# A nanobody against sulfite reductase

The target is sulfite reductase from Desulfovibrionales.

Target sequence: MATVEFKGNNFEVDEDGFLQRFEDWNPDWVEFVMESEGIKEMTDEHQKVLDFLQDYYKKNGIAPMVRILSKVTGYKLKHIYELFPSGPGKGACKMAGLPKPTGCV

Starting nanobody, numbered sequentially along its chain: QVQLVETGGGSVQAGDSLTLSCAASERLWWIKIMGWYRQVPGKEREPVAALRTSDGSTNYADSVEGRFTISRDNAKNTMYLRMSSLKPEDTAVYYCAAELRSPRRDPEVYWGQGTQVTVSS

Structure prediction before any mutation:
């Protein structure tokens, strides 16, 4: 287990850098991941993806499949990669504070 | 913790316009839903306008639709309620409210102290 220190927070992460506890998620975590992803601005489209991921996880206890994310947001996978360079898992789900995704692709 | 501070209230004549401001202590993108409510003494606080930050969609109470506009300025961490064609019935204390993005299942909602709007006939 590793700890990330950022803006006075001590985030516990797994070996792939995912947040250990969703309950520790806050805006500073988002900013930390933005730096590693090279994302300079949180746009409405970024927020839409993150909000859906968190709402889905709160309801179902698992991350959504990429096809579900794409269908509900209306964003093709290519556009999700444009928003989150490391993709829907290592990019978007990580930023949303979700565990490493295990769903079907 | 988010602090919200309303300004711009006052006394005006029916038919006038007034714009309320709500300054937030946090960046607006951290707020999932921002809104305005109003309260007449002796009545419950009622929703007036709301804005969802993920897509900019808005909702208005029927009594104000077409007359009031909710908006935001992310650079200033401020949201606004532009009220036009004001009526005496719009007299109330106006509150801004913010629902934060949170890992918790119950929403965290923060309120300002309120600002008085009085519309004379």
């Amino acid at each position: 287990m590793a700890t990330v220190e950022f803006k006075g927070n001590n985030f516990e992460v797994d070996e792939d850098g995912f947040l250990q506890r969703f309950e520790d998620w806050n805006p500073d975590w988002v900013e930390f991941v933005m730096e590693s992803e090279g994302i300079k601005e949180m746009t409405d489209e970024h927020q839409k993806v993150l909000d859906f991921l968190q709402d889905y996880y709160k309801k179902n206890g698992i991350a959504p499949m990429v096809r579900i994310l794409s269908k509900v947001t209306g964003y093709k996978l290519k556009h999700i990669y444009e928003l989150f360079p490391s993709g829907p898992g290592k990019g978007a789900c990580k930023m949303a504070g979700l565990p490493k995704p295990t769903g079907c692709v | 913790q988010v602090q919200l501070v309303e300004t711009g209230g006052g006394s005006v004549q029916a038919g006038d316009s007034l714009t309320l401001s709500c300054a937030a202590s946090e960046r607006l993108w951290w707020i999932k839903i921002m809104g305005w409510y109003r309260q007449v003494p002796g009545k419950e606080r009622e929703p007036v306008a709301a804005l969802r930050t993920s897509d900019g969609s808005t909702n208005y109470a029927d009594s104000v639709e077409g007359r009031f506009t909710i908006s935001r300025d992310n650079a200033k961490n401020t949201m606004y309620l532009r009220m036009s064609s004001l009526k005496p019935e719009d007299t109330a204390v106006y509150y801004c409210a913010a629902e934060l993005r949170s890992p918790r299942r119950d929403p965290e909602v923060y309120w300002g102290q309120g600002t008085q709007v009085t519309v004379s006939s």

Every structure and outcome here is a computed prediction, with no laboratory measurement behind it.

## The three binding loops

The first design carries L28→F + W30→K + S54→Q + P103→G. In the binder's CDR1, L28 has no lasting contact and W30 rests on target P27. S54 in CDR2 lies against target Q47, and P103 in CDR3 covers target F22, E23 and W25. Together, these changes increase the binder's predicted affinity, and the design becomes the incumbent, the best so far and the base for further mutations.

The pose shifts. K30 still meets P27 and forms a salt bridge with target E31, despite the like charge of target K7 nearby. Binder Q54 hydrogen-bonds to target D55, G103 pairs backbone to backbone with W25, and F28 makes no steady contact. The new polar bonds may outweigh the losses, which include a salt bridge from binder K32 to D55.

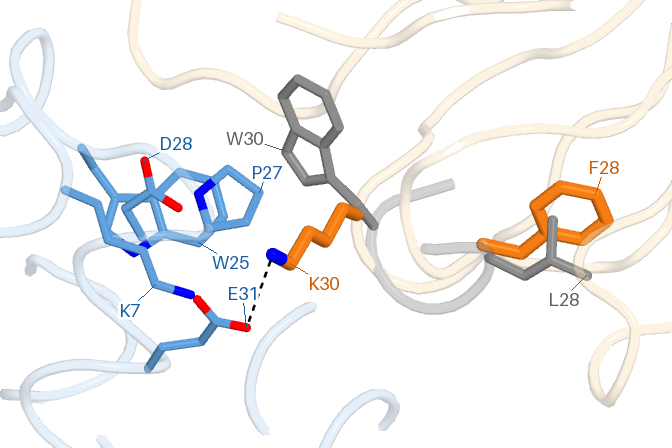
W30→K and L28→F near target K7, P27 and E31, with old side chains gray, new ones orange and target residues blue. Only one of the repeated predictions is pictured each time, with dashes for its possible hydrogen bonds; the text follows the consensus of the predictions, so the two can differ.

Q54→G + S102→G + G103→E alters the binder residues bonded to target D55 and W25, along with S102, which only grazes W25. The combination is predicted to weaken binding greatly, and no reliable pose emerges. Removing the glutamine's hydrogen bond and placing a carboxylate near target E23 could both contribute.

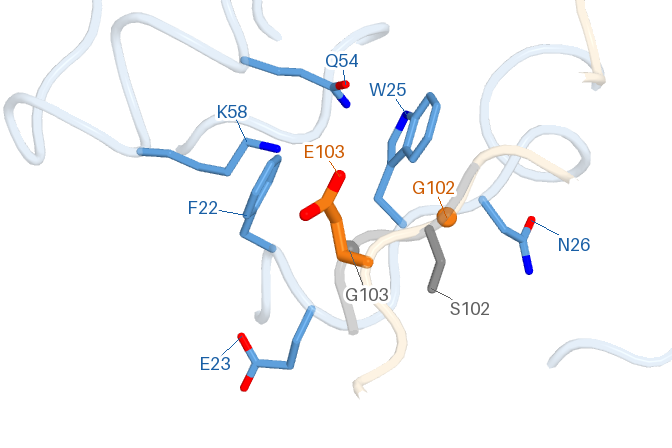
G103→E and S102→G with target F22, E23 and W25.

W29→A + Q54→L + S102→D + G103→S changes the same positions plus CDR1's W29, which spreads over target P27, V30 and E31 in a helix and M42 in a loop. The bottom line is far poorer predicted binding. The model cannot place this binder with confidence. Alanine offers little of tryptophan's surface and leucine lacks glutamine's amide, but their costs cannot be separated.

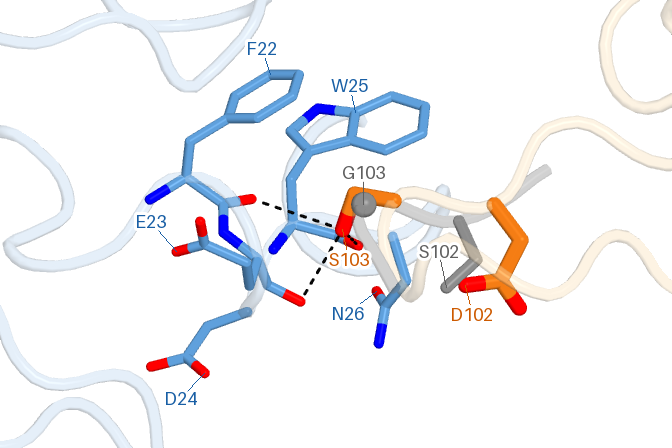
G103→S and S102→D beside the target stretch from F22 to N26.

In W29→S + S102→D + G103→H + R104→Y, the tryptophan changes with the CDR3 tip, where S102 and G103 meet target W25 and R104 brushes target E23. The model says the interface is much weaker. The binder adopts a different pose in which none of the new residues keeps a steady contact, suggesting that these loops help set its orientation.

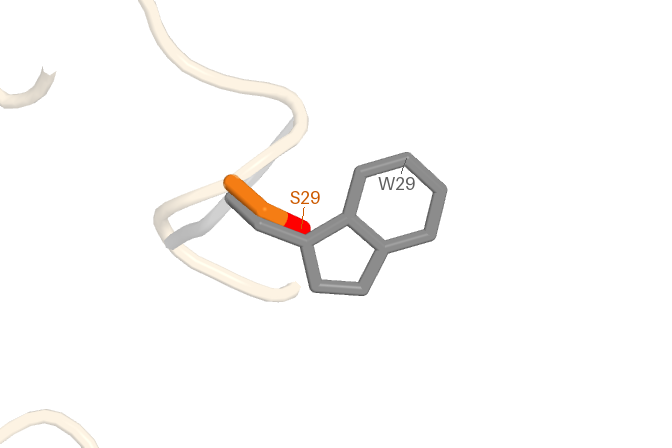
W29→S, with the old binder laid onto the new pose and no target residue close enough to draw.

## CDR3 around target W25 and D51

R101→S + S102→Y + G103→T + R104→K rewrites that tip and replaces R101, which lies against target W25 and Q47 and forms a salt bridge with D51. This binder should bind far less avidly than the incumbent. With no dependable structure to inspect, loss of the charge pair is only one plausible cause.

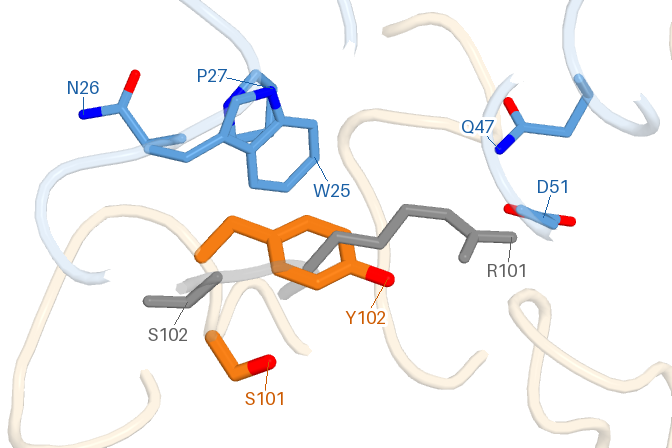
S102→Y and R101→S with target W25, Q47 and D51.

K30→R + R101→K + R104→P exchanges the basic residues facing target E31 and D51 and puts proline beside target E23. The set likely disfavors complex formation, and strongly.

In a shifted pose, R30 pairs with both target D28 and E31, K101 holds D51, and P104 sits on target F22, E23 and W25. Further salt bridges appear elsewhere, but binder Q54 and G103 lose their hydrogen bonds. Extra charge pairs apparently need not compensate for a disturbed fit.

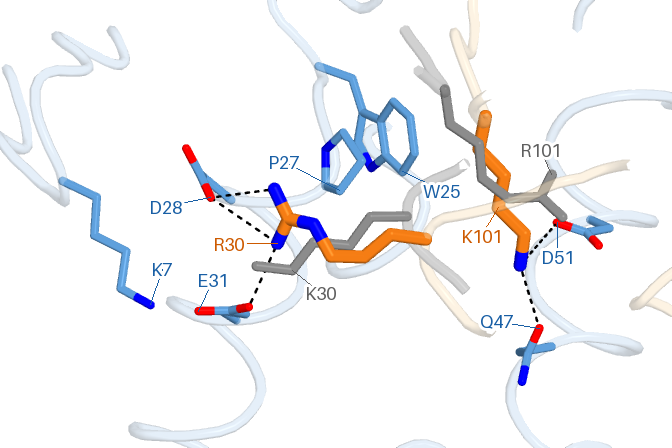
R101→K and K30→R with target W25, D28, E31 and D51.

R104→F alone replaces the arginine that skims target E23. The change decreases the binder's computed affinity. The ring settles against target F22, E23 and K58, so the contacts do not explain the decline. Perhaps a positive charge suits this acidic neighborhood better than added nonpolar surface does.

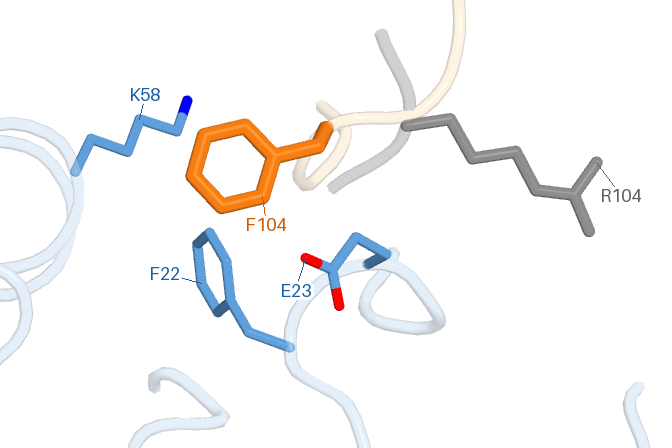
R104→F with target F22, E23 and K58.

W29→S + K30→R + R101→L + R104→A changes the CDR1 residues on target P27 and E31 and the arginines facing target D51 and E23. It sharply weakens modelled binding, leaving no trustworthy pose. Losing an aromatic surface and two positive charges against an acidic face is a reasonable explanation.

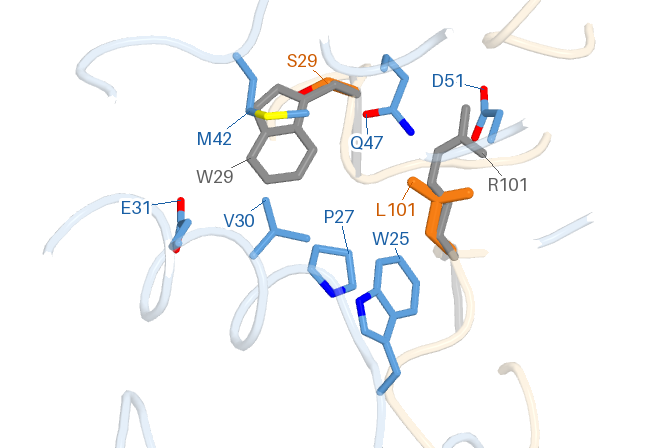
W29→S and R101→L, with the variant laid onto the earlier design's pose, near target W25, V30, M42 and D51.

R101→H + S102→N + G103→N changes three binder residues along target W25, including the partner of target D51. On balance, predicted binding is poorer.

H101 touches W25 and target P27 but forms no salt bridge. N103 lies across target F22, E23 and W25, hydrogen-bonding to the F22 backbone and to the target's own Q54. Histidine is mostly neutral at physiological pH, so the missing charge may outweigh whatever asparagine adds.

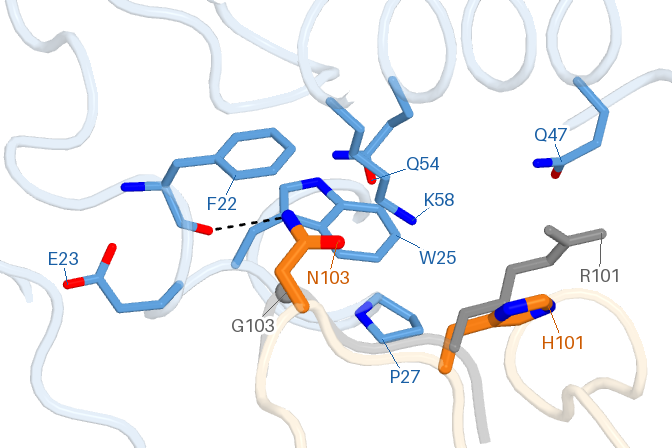
G103→N and R101→H with target F22, W25, P27 and Q54.

R101→K by itself replaces the arginine that meets target W25, Q47 and D51. The model says this strengthens the interface, and the design becomes the incumbent.

Lysine retains the W25 contact and the D51 salt bridge but leaves Q47, which binder W29 now reaches. Binder K30 also settles against target E31. A slimmer cation may preserve the charge pair while letting CDR1 seat better. The earlier setback with R101→K therefore probably arises from K30→R, R104→P or the combination.

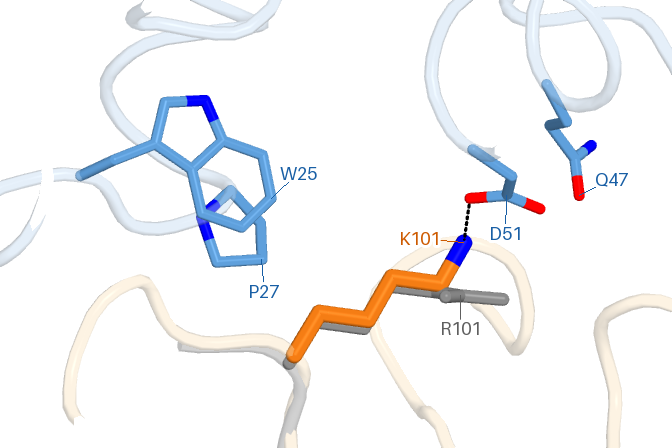
R101→K with target W25, P27, Q47 and D51.

## CDR2 and the CDR3 tip

Q54→K + S102→Y + R104→F replaces the binder glutamine on target D51 and D55, the serine lightly touching target W25 and K58, and the arginine near target E23. This binder is expected to bind much less avidly than the incumbent, and its placement is uncertain. Lysine might seem suited to two aspartates, but it may fit poorly, or the new rings may mask any benefit.

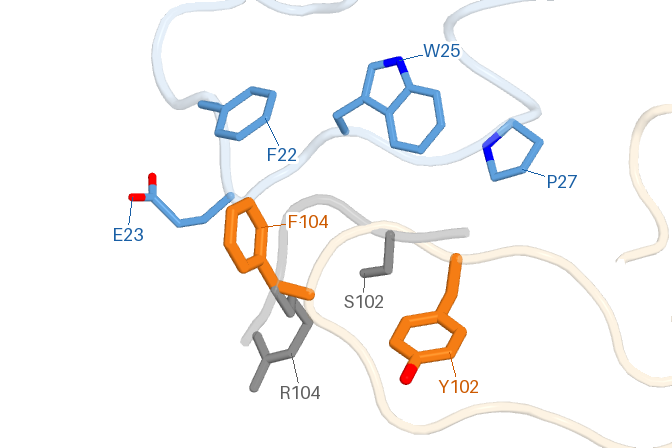
R104→F and S102→Y with target F22, E23, W25 and P27.

K101→N + S102→T + G103→Y + R104→P changes the stretch that pairs with target D51, bonds to the target W25 backbone and passes target E23. It likely disfavors complex formation by a wide margin. No convincing pose is found. The lost charge, a bulky ring in place of glycine and proline's constraint on the backbone are all possible causes.

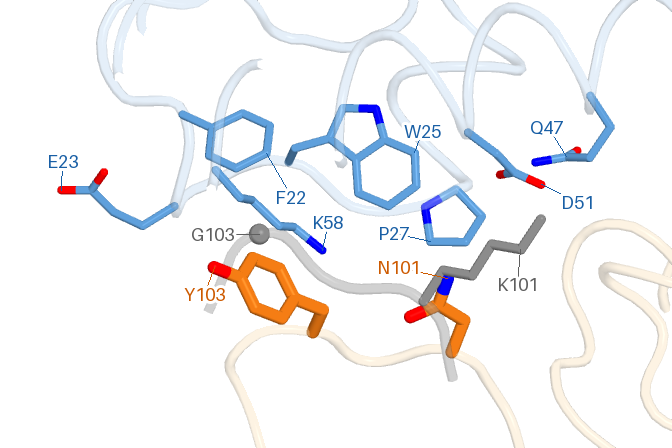
K101→N and G103→Y with target F22, W25 and D51.

Q54→K + S102→W + R104→W again replaces the partner of target D55, now with tryptophans at the two lightly engaged tip positions. The changes greatly decrease the binder's predicted affinity and leave its pose unresolved. Large rings may crowd the tip, although the shared Q54→K could equally explain both this result and its tyrosine and phenylalanine counterpart.

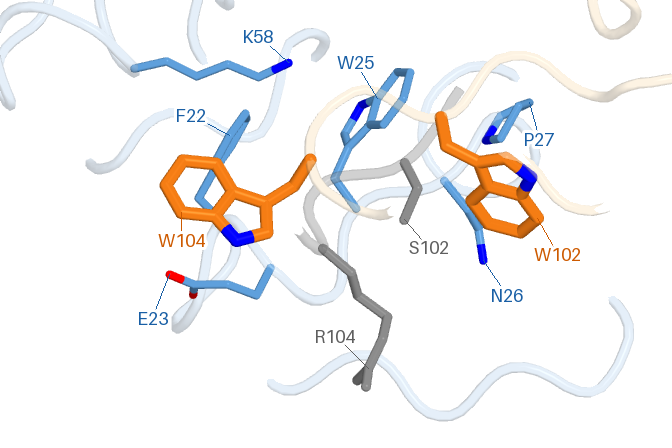
S102→W and R104→W with target F22, E23, W25 and K58.

## CDR1 and CDR3 beside target P27 and Q47

W29→Y changes only the binder ring that now spans target P27, V30, E31, M42 and Q47. It is predicted to weaken binding severely.

Tyrosine keeps M42 and Q47 and hydrogen-bonds to E31, but gives up P27 and V30. This patch seems to need the breadth of tryptophan's fused rings, which a smaller aromatic cannot replace even with an added hydrogen bond.

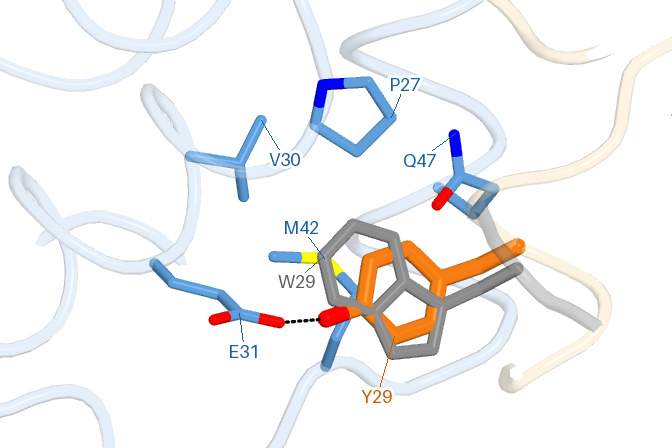
W29→Y with target P27, V30, E31, M42 and Q47.

K101→H replaces the lysine that rests on target W25 and pairs with target D51. The net result is poorer computed binding.

Histidine contacts W25 and target P27 without a salt bridge. Binder Q54 moves its hydrogen bond from target D55 to D51, and binder W29 trades target Q47 for M34. This single mutation supports the inference that position 101 needs a dependable positive charge.

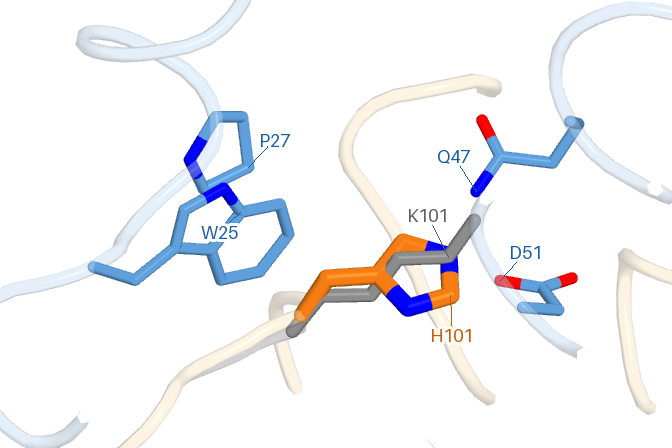
K101→H with target W25, P27, Q47 and D51.

W29→V + K30→Y + S102→F changes the tryptophan over target V30, the lysine paired with target E31 and the serine at the edge of target W25. According to the model, the interface weakens greatly. No pose is credible enough to interpret, but valine probably covers too little surface, and tyrosine cannot supply lysine's salt bridge.

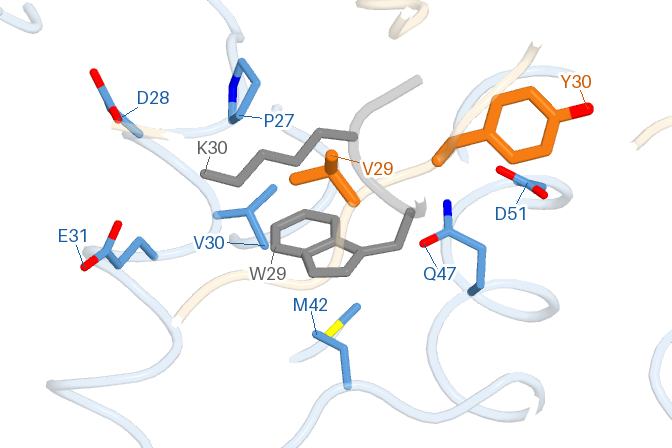
K30→Y and W29→V with target P27, V30, E31 and M42.

## CDR3 along target F22 to D28

L100→R + S102→R + G103→N involves a leucine with no stable contact, the serine grazing target W25 and K58, and the glycine bonded to the W25 backbone. This binder should bind more avidly than the incumbent, and it takes over that role.

R100 lies on target P27 and forms a salt bridge with target D28, while R102 only brushes W25. N103 again covers target F22, E23 and W25 and hydrogen-bonds to the F22 backbone and target Q54. Binder W29, K101 and R104 gain packing against target M34, P27 and E23, respectively. Added positive charge and an amide's hydrogen bonds plausibly help, this time with the target D51 salt bridge intact, but no mutation can be credited alone.

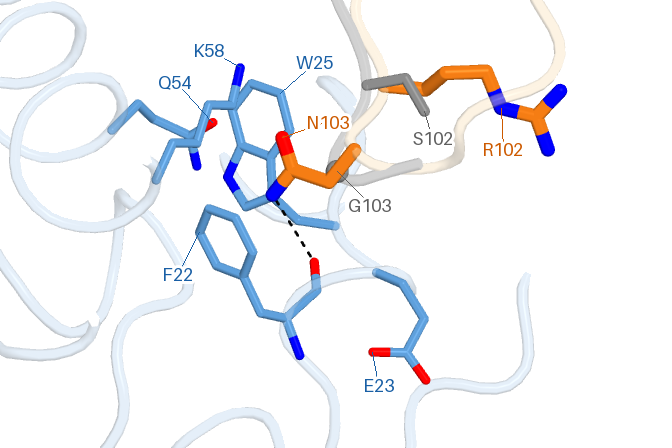
G103→N and S102→R with target F22, E23, W25 and Q54.

F28→L + K30→R + K101→R + N103→G changes the unengaged phenylalanine, the lysines paired with target E31 and D51, and the asparagine on target F22. The set is likely to disfavor complex formation heavily.

Both arginines make salt bridges and G103 recovers its backbone bond to target W25. However, the asparagine's side-chain bonds vanish, and binder W29 loses target E31, M34 and Q47. Bulkier cations may unseat the tryptophan, though the other mutations could also matter.

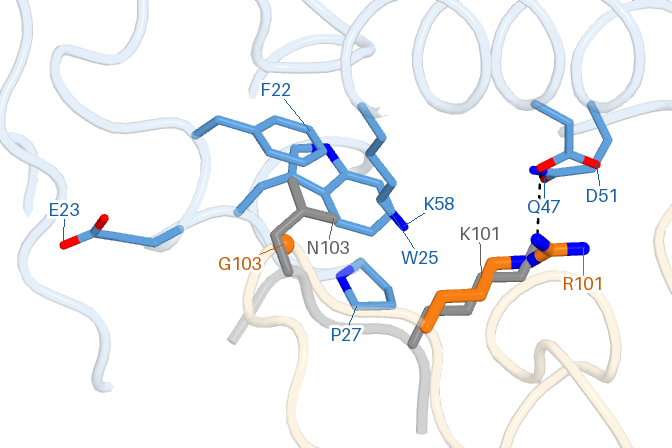
K101→R and N103→G with target F22, W25, Q47 and D51.

R102→L replaces an arginine in only glancing contact with target W25. The change decreases the binder's expected affinity. Leucine skims target W25, N26 and K58, and binder K101 loses its contact with target P27. These small differences explain little, but the arginine may offer longer-range attraction to the acidic surface.

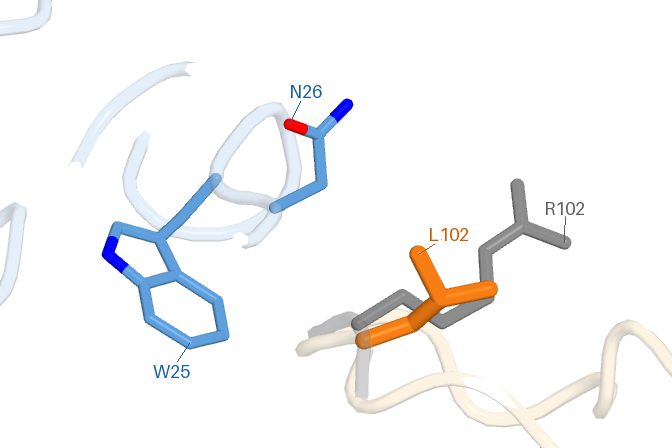
R102→L with target W25 and N26.

## The whole interface

The best design overall is the incumbent established by L100→R + S102→R + G103→N. Relative to the start it carries L28→F + W30→K + S54→Q + L100→R + R101→K + S102→R + P103→N. Its predicted binding is far better, and its interface is modelled with confidence.

Final sequence: QVQLVETGGGSVQAGDSLTLSCAASERFWKIKIMGWYRQVPGKEREPVAALRTQDGSTNYADSVEGRFTISRDNAKNTMYLRMSSLKPEDTAVYYCAAERKRNRRDPEVYWGQGTQVTVSS

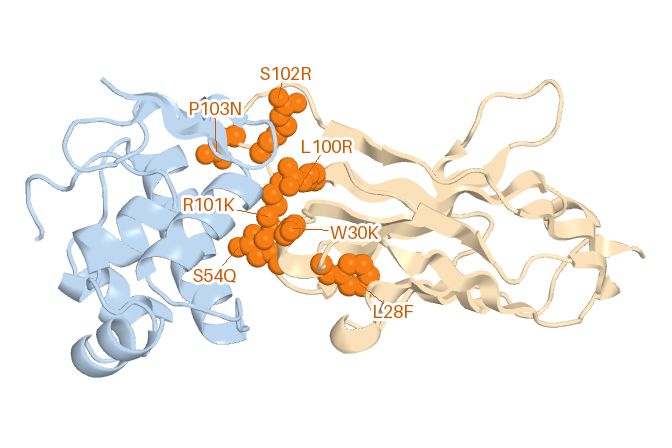
The final complex, with the target pale blue, the binder pale orange and side chains that differ from the start as orange spheres.

The predictions favor a broad aromatic anchor accompanied by positive charges. Single mutations give the clearest support to binder W29 on the target patch around P27, V30 and M42, and to binder K101 opposite target D51, where lysine outperforms arginine and histidine. They also favor arginine over leucine at binder position 102 and over phenylalanine at 104, where the final design forms a salt bridge with target D24.

Evidence for the other positions comes only from combinations. It points to binder K30 and R100 facing target E31 and D28, binder Q54 offering an amide to target D55, and binder N103 bonding to the target's F22 backbone and Q54.

The predictions disfavor shrinking binder W29, removing the charge at 101 and loading the CDR3 tip with aromatic or acidic residues. Every design with arginine at binder position 30 also fares poorly, though never with that change alone. An added contact appears useful mainly when the tryptophan stays seated and the existing positive charges stay in place.